Side-chain replacements in a minibinder against an Endozoicomonas YopT-type protease domain

The target, a YopT-type cysteine protease domain-containing protein from Endozoicomonas, was represented by this sequence: MDLYELARQCNGVVGWKFSQSNIKAVRLGGAGICAALSASWINYHAHDDSLANHFRSGGVGQPDILPIHNMMFLQESFNSHRIQLSKAQTQQLTNRQDHQLAATQKWFKMHGMILLTIARGHSAHQDVEYSIITSLAKSYSCYAYVIFGDVFASHSVAIWLGGSNYINGDICFFEPNYGEFWFESKQDFFRFFPAAFYQLRNSDRKCNESWIVMTYALSNRAL

The 92-residue minibinder started as: SGGSVTITLEGGEINAENVVEQVRRHLKKLDEVTLNMHLTHGQWAEIQLSPEFDLLREYIREIEVNPAKDADPDAPDVKARLIDVTLTVSKR

The site comprised a target strand from Leu116 to His122, a loop through Asp127, a helix bearing Tyr130, Ser131 and Thr134, and a loop with Lys138 and Tyr140. The binder's third strand paired with the target strand, while its second and third helices lay against the helix and loops. All structures and binding outcomes here came from computation, and none was measured in a laboratory.

The first mutant was Ser50→Tyr, at a binder loop residue whose backbone hydrogen-bonded to target Lys138. It was predicted to bind worse and was dropped. It had no reliable docked position, perhaps because the loop could not accommodate a ring so close to the target.

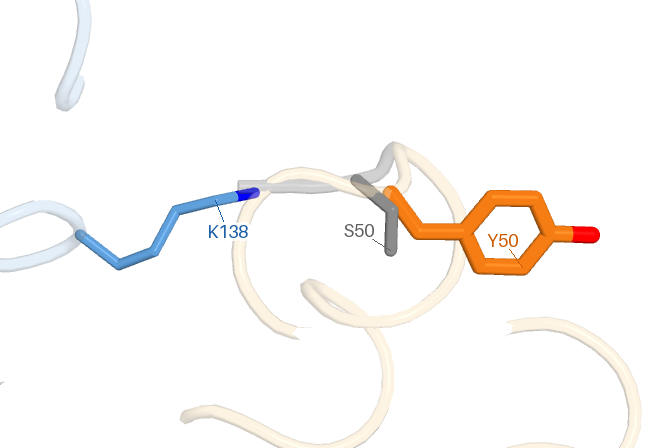
Ser50→Tyr near target Lys138, with the old side chain gray, the new one orange and target residues blue. Dashes in these pictures mark polar contacts in a single prediction; the description keeps to bonds found in a majority of the models.

Three replacements then came together: His41→Tyr and Gln48→Met in the second helix, and Ile60→Leu in a loop. His41 had hydrogen-bonded to target Asp127 and rested on Tyr130, Gln48 had made a backbone hydrogen bond to Lys138, and Ile60 had grazed Leu116 and Thr117. The modelled interaction got stronger, and this became the parent sequence. Tyr41 now hydrogen-bonded to the backbone of target Ser131, Met48 packed against Thr134, and the Leu60 backbone bonded to Thr117. Methionine plausibly suited the threonine's methyl group, but the gain could not be assigned to one replacement.

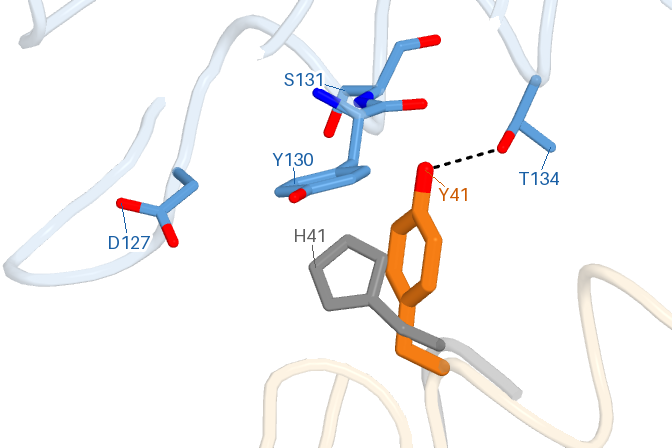
His41→Tyr with target Asp127, Tyr130, Ser131 and Thr134.

Glu62→Ile altered a binder strand residue that only brushed target Thr117 and Ile118. Predicted affinity was essentially unchanged, and the parent sequence stayed. Ile62 hardly reached Ile118 either, and a new salt bridge from binder Glu64 to target Arg120 brought no net benefit.

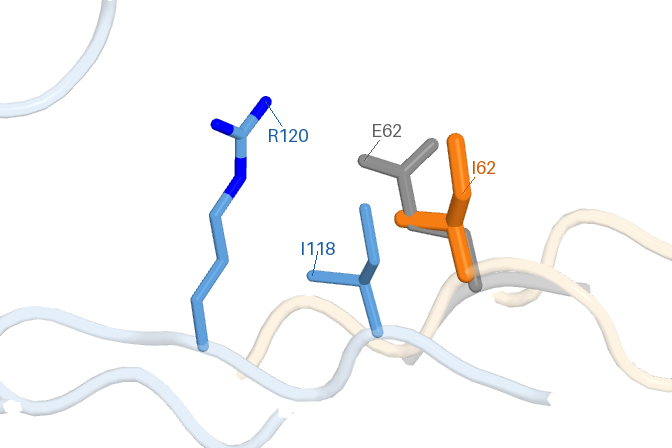
Glu62→Ile beside target Ile118 and Arg120.

Another mutant combined Ile63→Gln, Arg81→Thr and Arg92→Tyr. In the binder strand, Ile63 had paired with the backbones of target Ile118 and Arg120 and packed against Ala119. Loop residue Arg81 had lain on target His125 and bonded to its backbone, while Arg92 had no lasting contact. Predicted binding was much weaker, and the mutant was discarded. No dependable complex emerged. A polar amide in place of the packed isoleucine may have been costly, but so may the loss of Arg81.

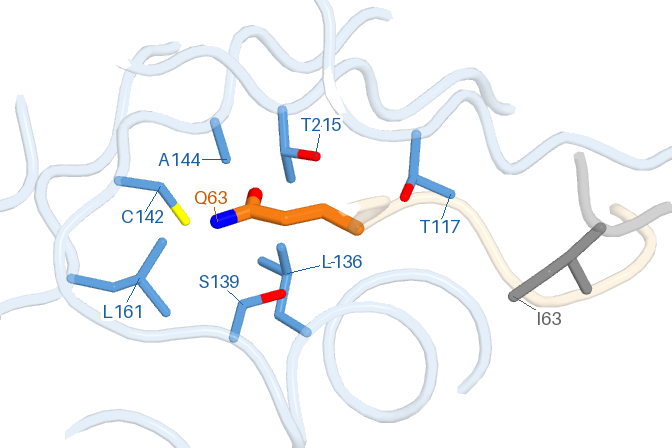
Ile63→Gln, with the mutant laid onto the earlier design's pose, among target residues including Thr117, Leu136 and Ser139.

Val78→Ile added a carbon to a binder loop residue resting on target Asp127. Predicted binding held level, so valine remained. Ile78 reached target Tyr130 as well, but binder Met48 lost its packing on Thr134 and Asp54 its packing on Lys138, which may have offset the gain.

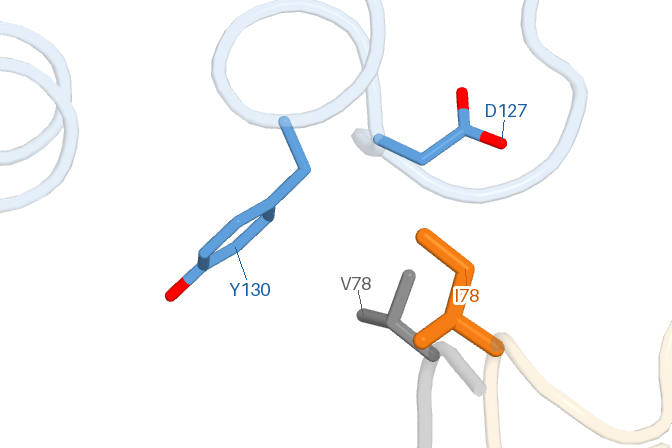
Val78→Ile with target Asp127 and Tyr130.

In the binder's third helix, Asp54→Trp replaced a residue that formed a salt bridge with target Lys138 and packed against it and Tyr166. This mutant was predicted to bind far more weakly and was not kept. The model could not place it with confidence. Tryptophan removed the charge facing the lysine and added considerable bulk, and either could have been responsible.

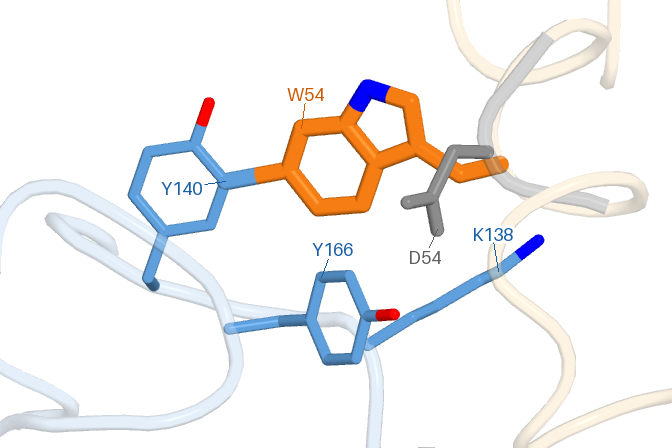
Asp54→Trp near target Lys138, Tyr140 and Tyr166.

Two reversions, Tyr41→His and Leu60→Ile, were joined by Ala75→Leu. Tyr41 and Leu60 had been hydrogen-bonded to target Ser131 and Thr117 respectively, whereas Ala75, in a loop, had no persistent partner. The modelled interaction was about as strong as before, and the parent sequence was retained. His41 recovered target Asp127 and Tyr130, Ile60 packed on Thr117, and Leu75 found no steady contact. This hinted that Met48 accounted for much of the earlier gain, though Leu75 clouded the comparison.

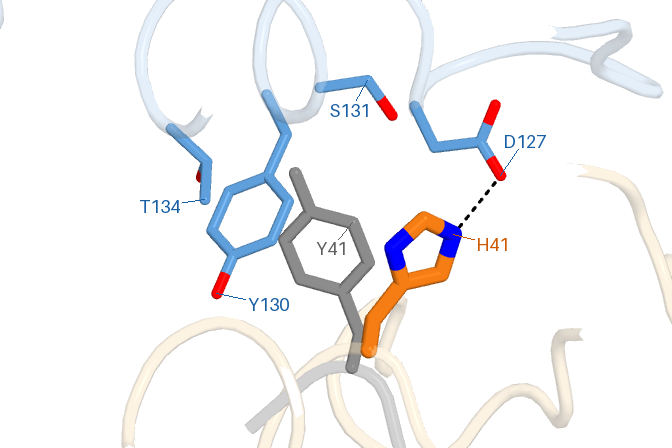
Tyr41→His with target Asp127, Tyr130, Ser131 and Thr134.

Ile63→Phe, Val65→Ala and Pro67→Thr all fell in the binder's pairing strand. Ile63 had sat against target Ala119, Val65 had packed on Trp211 while bonding to the backbones of Arg120 and His122, and Pro67 had rested on His122. Predicted affinity decreased sharply, and none was adopted. The binding mode became uncertain. Enlarging one side chain while shrinking another probably spoiled the strand's fit, although the individual effects were inseparable.

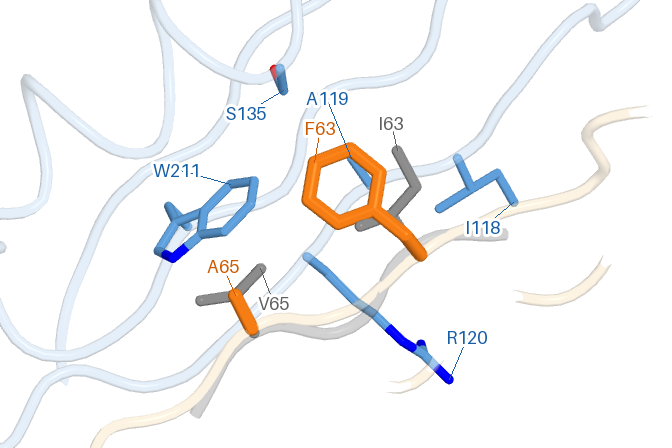
Val65→Ala and Ile63→Phe, with the mutant laid onto the earlier design's pose, near target Ile118, Ala119, Arg120, Ser135 and Trp211.

Glu62→Val returned to the binder residue at the fringe of target Thr117 and Ile118. It made no appreciable difference to predicted binding and was left out. Like isoleucine, valine only skimmed Ile118, suggesting that this side chain contributed little to the interface.

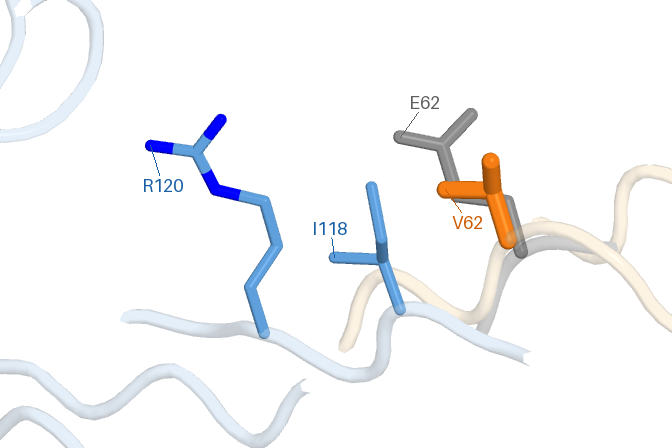
Glu62→Val beside target Ile118 and Arg120.

Leu60→Ala shortened the binder loop residue whose backbone bonded to target Thr117. The modelled interaction got weaker, so leucine stayed. Ala60 kept that hydrogen bond, and the contacts did not explain the loss. Since both leucine and isoleucine had been tolerated, a larger hydrophobic group may have steadied the loop.

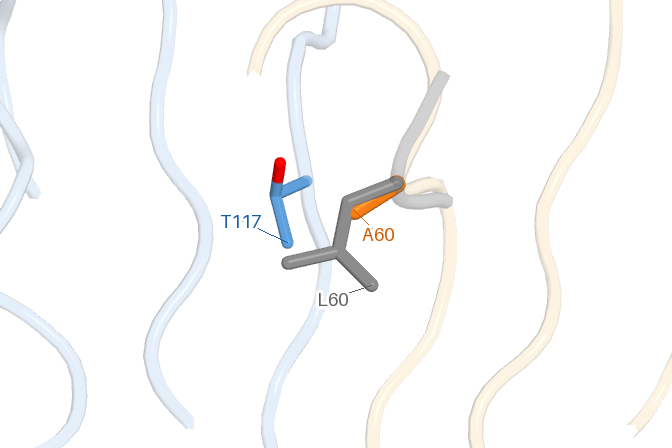
Leu60→Ala next to target Thr117.

Binder Arg57, in the third helix, hydrogen-bonded to target Tyr140 and the Lys138 backbone and also lay against Tyr140. With Arg57→Phe, predicted affinity scarcely moved, and the parent sequence stood. The ring packed against target Lys138 and Ser139, apparently making up for the lost hydrogen bonds.

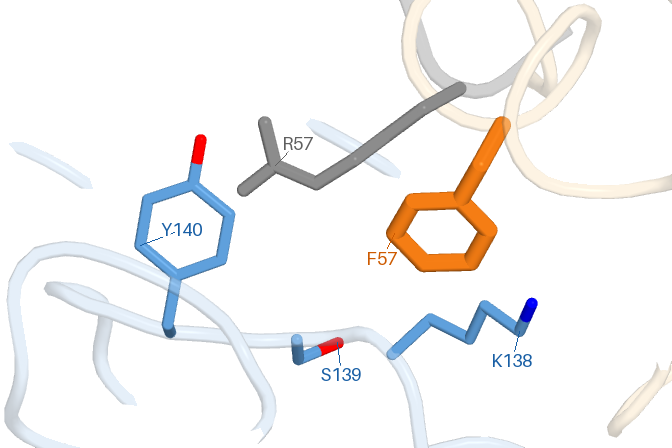
Arg57→Phe with target Lys138, Ser139 and Tyr140.

Val65→Thr exchanged a methyl for a hydroxyl at the binder strand position touching target Trp211 and paired with Arg120 and His122. The mutant was predicted to bind much worse and was set aside. It yielded no trustworthy complex. Threonine is nearly the same shape as valine, so the likely cost was burying a polar group against the tryptophan.

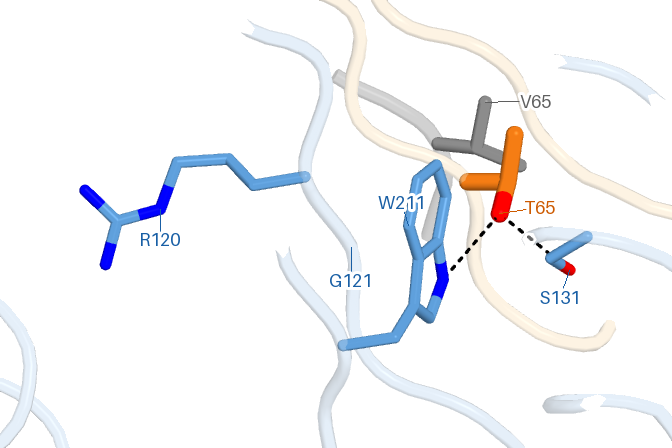
Val65→Thr among target Arg120, Gly121, Ser131 and Trp211.

Glu62→Pro again changed the binder residue in marginal contact with target Thr117 and Ile118. Predicted binding was far weaker, and glutamate was kept. The docking was no longer well defined. Unlike isoleucine and valine, proline lacks a backbone NH and restricts the chain, so it probably distorted the strand between binder Arg61 and Ile63, both paired with the target.

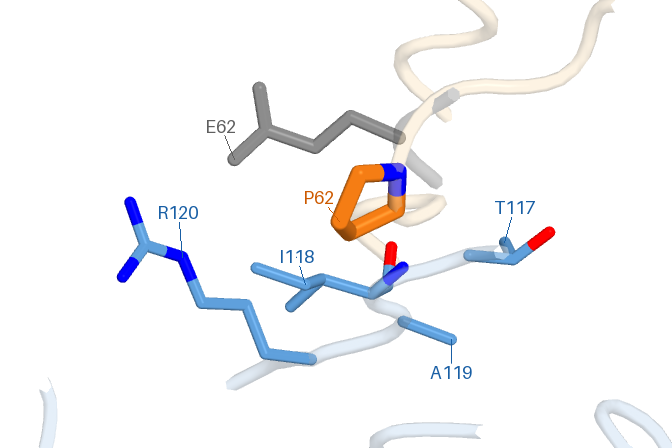
Glu62→Pro, with the mutant laid onto the earlier design's pose, alongside target Thr117, Ile118, Ala119 and Arg120.

Leu49→Arg lay in the binder's second helix, where the leucine's backbone bonded to target Lys138. Predicted affinity increased, making this the new parent sequence. Arg49 preserved the bond, and binder Trp44 now packed against target Ser131 and Thr134. The arginine gained no contact of its own, so it may have acted indirectly by adjusting how the helix sat.

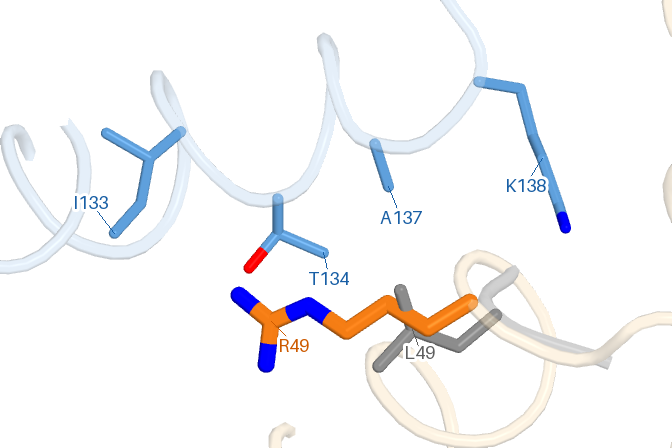
Leu49→Arg near target Ile133, Thr134, Ala137 and Lys138.

Ala45→Phe, Asp54→Leu and Ile63→Trp were tested together. Ala45, in the binder's second helix, had just reached target Thr134, Asp54 had packed on Tyr166, and Ile63 had remained against Ala119 in the paired strand. The modelled interaction got much weaker, and the parent sequence was unchanged. No convincing arrangement was found. Crowding by the two new rings seemed plausible, but any of the replacements could have contributed.

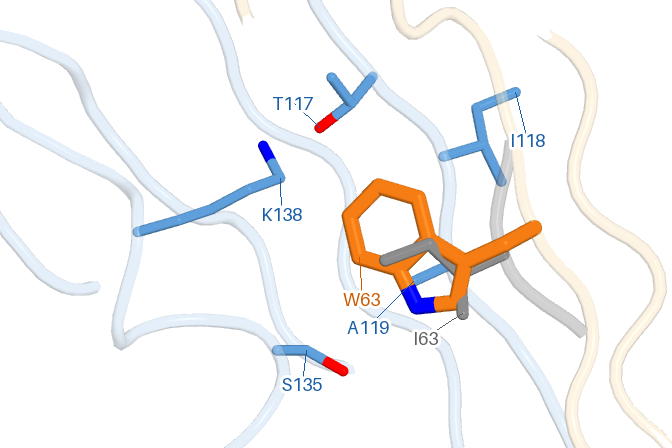
Ile63→Trp with target Thr117, Ile118, Ala119, Ser135 and Lys138.

Glu64→Tyr changed a binder strand residue that was only lightly touching target Arg120. It was predicted to bind far more weakly and was not carried forward. Tyr64 did pack on Arg120, and binder Tyr41 gained a hydrogen bond to Thr134, but Trp44 lost its packing on Ser131 and Thr134, and Arg57 its packing on Lys138. The ring may have shifted the helices, or the loss of a negative charge near Arg120 may have mattered.

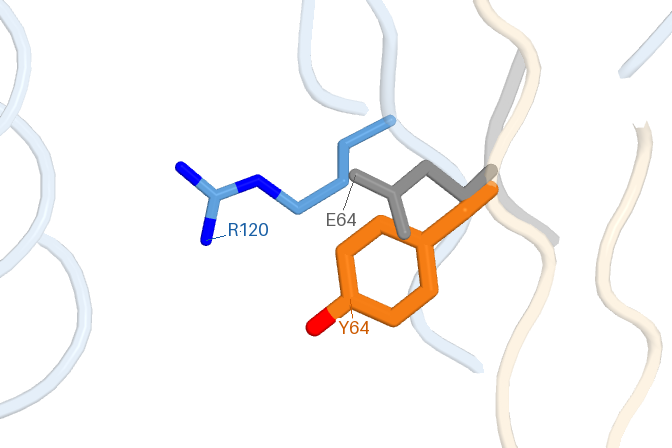
Glu64→Tyr beside target Arg120.

Val78→Leu revisited the binder loop residue lying on target Asp127. This mutant was predicted to bind much more tightly and became the parent sequence. Leu78 packed against both Asp127 and Tyr130, while binder Arg49 gained a hydrogen bond to Thr134 and Leu60 packed on Thr117. Isoleucine had reached the same two residues without benefit, so leucine's more distant branch may have fitted better, although Arg49 had also arrived in the meantime.

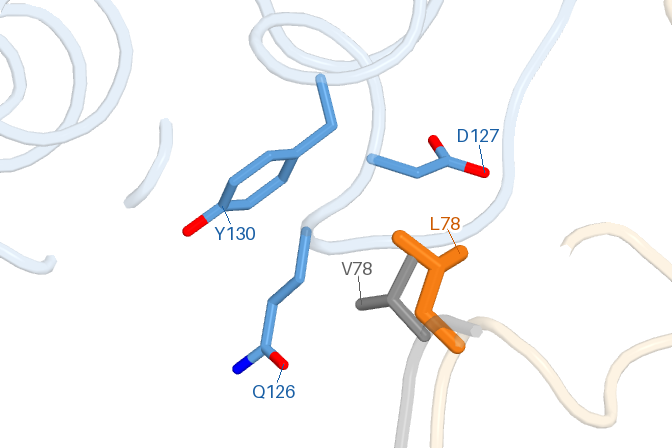
Val78→Leu with target Gln126, Asp127 and Tyr130.

That mutant was the best overall, with a confidently modelled interface and much stronger predicted binding than the start. It carried His41→Tyr, Gln48→Met, Leu49→Arg, Ile60→Leu and Val78→Leu: SGGSVTITLEGGEINAENVVEQVRRHLKKLDEVTLNMHLTYGQWAEIMRSPEFDLLREYLREIEVNPAKDADPDAPDLKARLIDVTLTVSKR

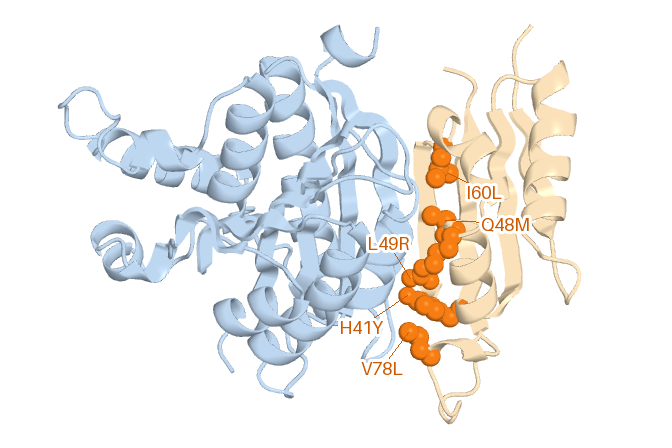
The whole final complex, with the target pale blue, the binder pale orange and the side chains that differ from the start as orange spheres.

The predictions favored a binder strand whose residues 61, 63 and 65 paired with target Ile118, Arg120 and His122, with compact hydrophobic side chains on Ala119 and Trp211, namely Ile63 and Val65. Along the target helix they favored Trp44 and Met48 against Thr134, Arg49 nearby, and Leu78 on Asp127 and Tyr130. They also preferred a sizeable aliphatic residue at binder position 60, and small Ser50 and Asp54 near target Lys138. There was latitude for histidine or tyrosine at 41, arginine or phenylalanine at 57, and glutamate, isoleucine or valine at 62. They argued against proline at 62, a polar group at 65, and aromatic rings at 50, 54 or 64. Every mutant that replaced Ile63 also fared much worse in the predictions, though each carried other changes.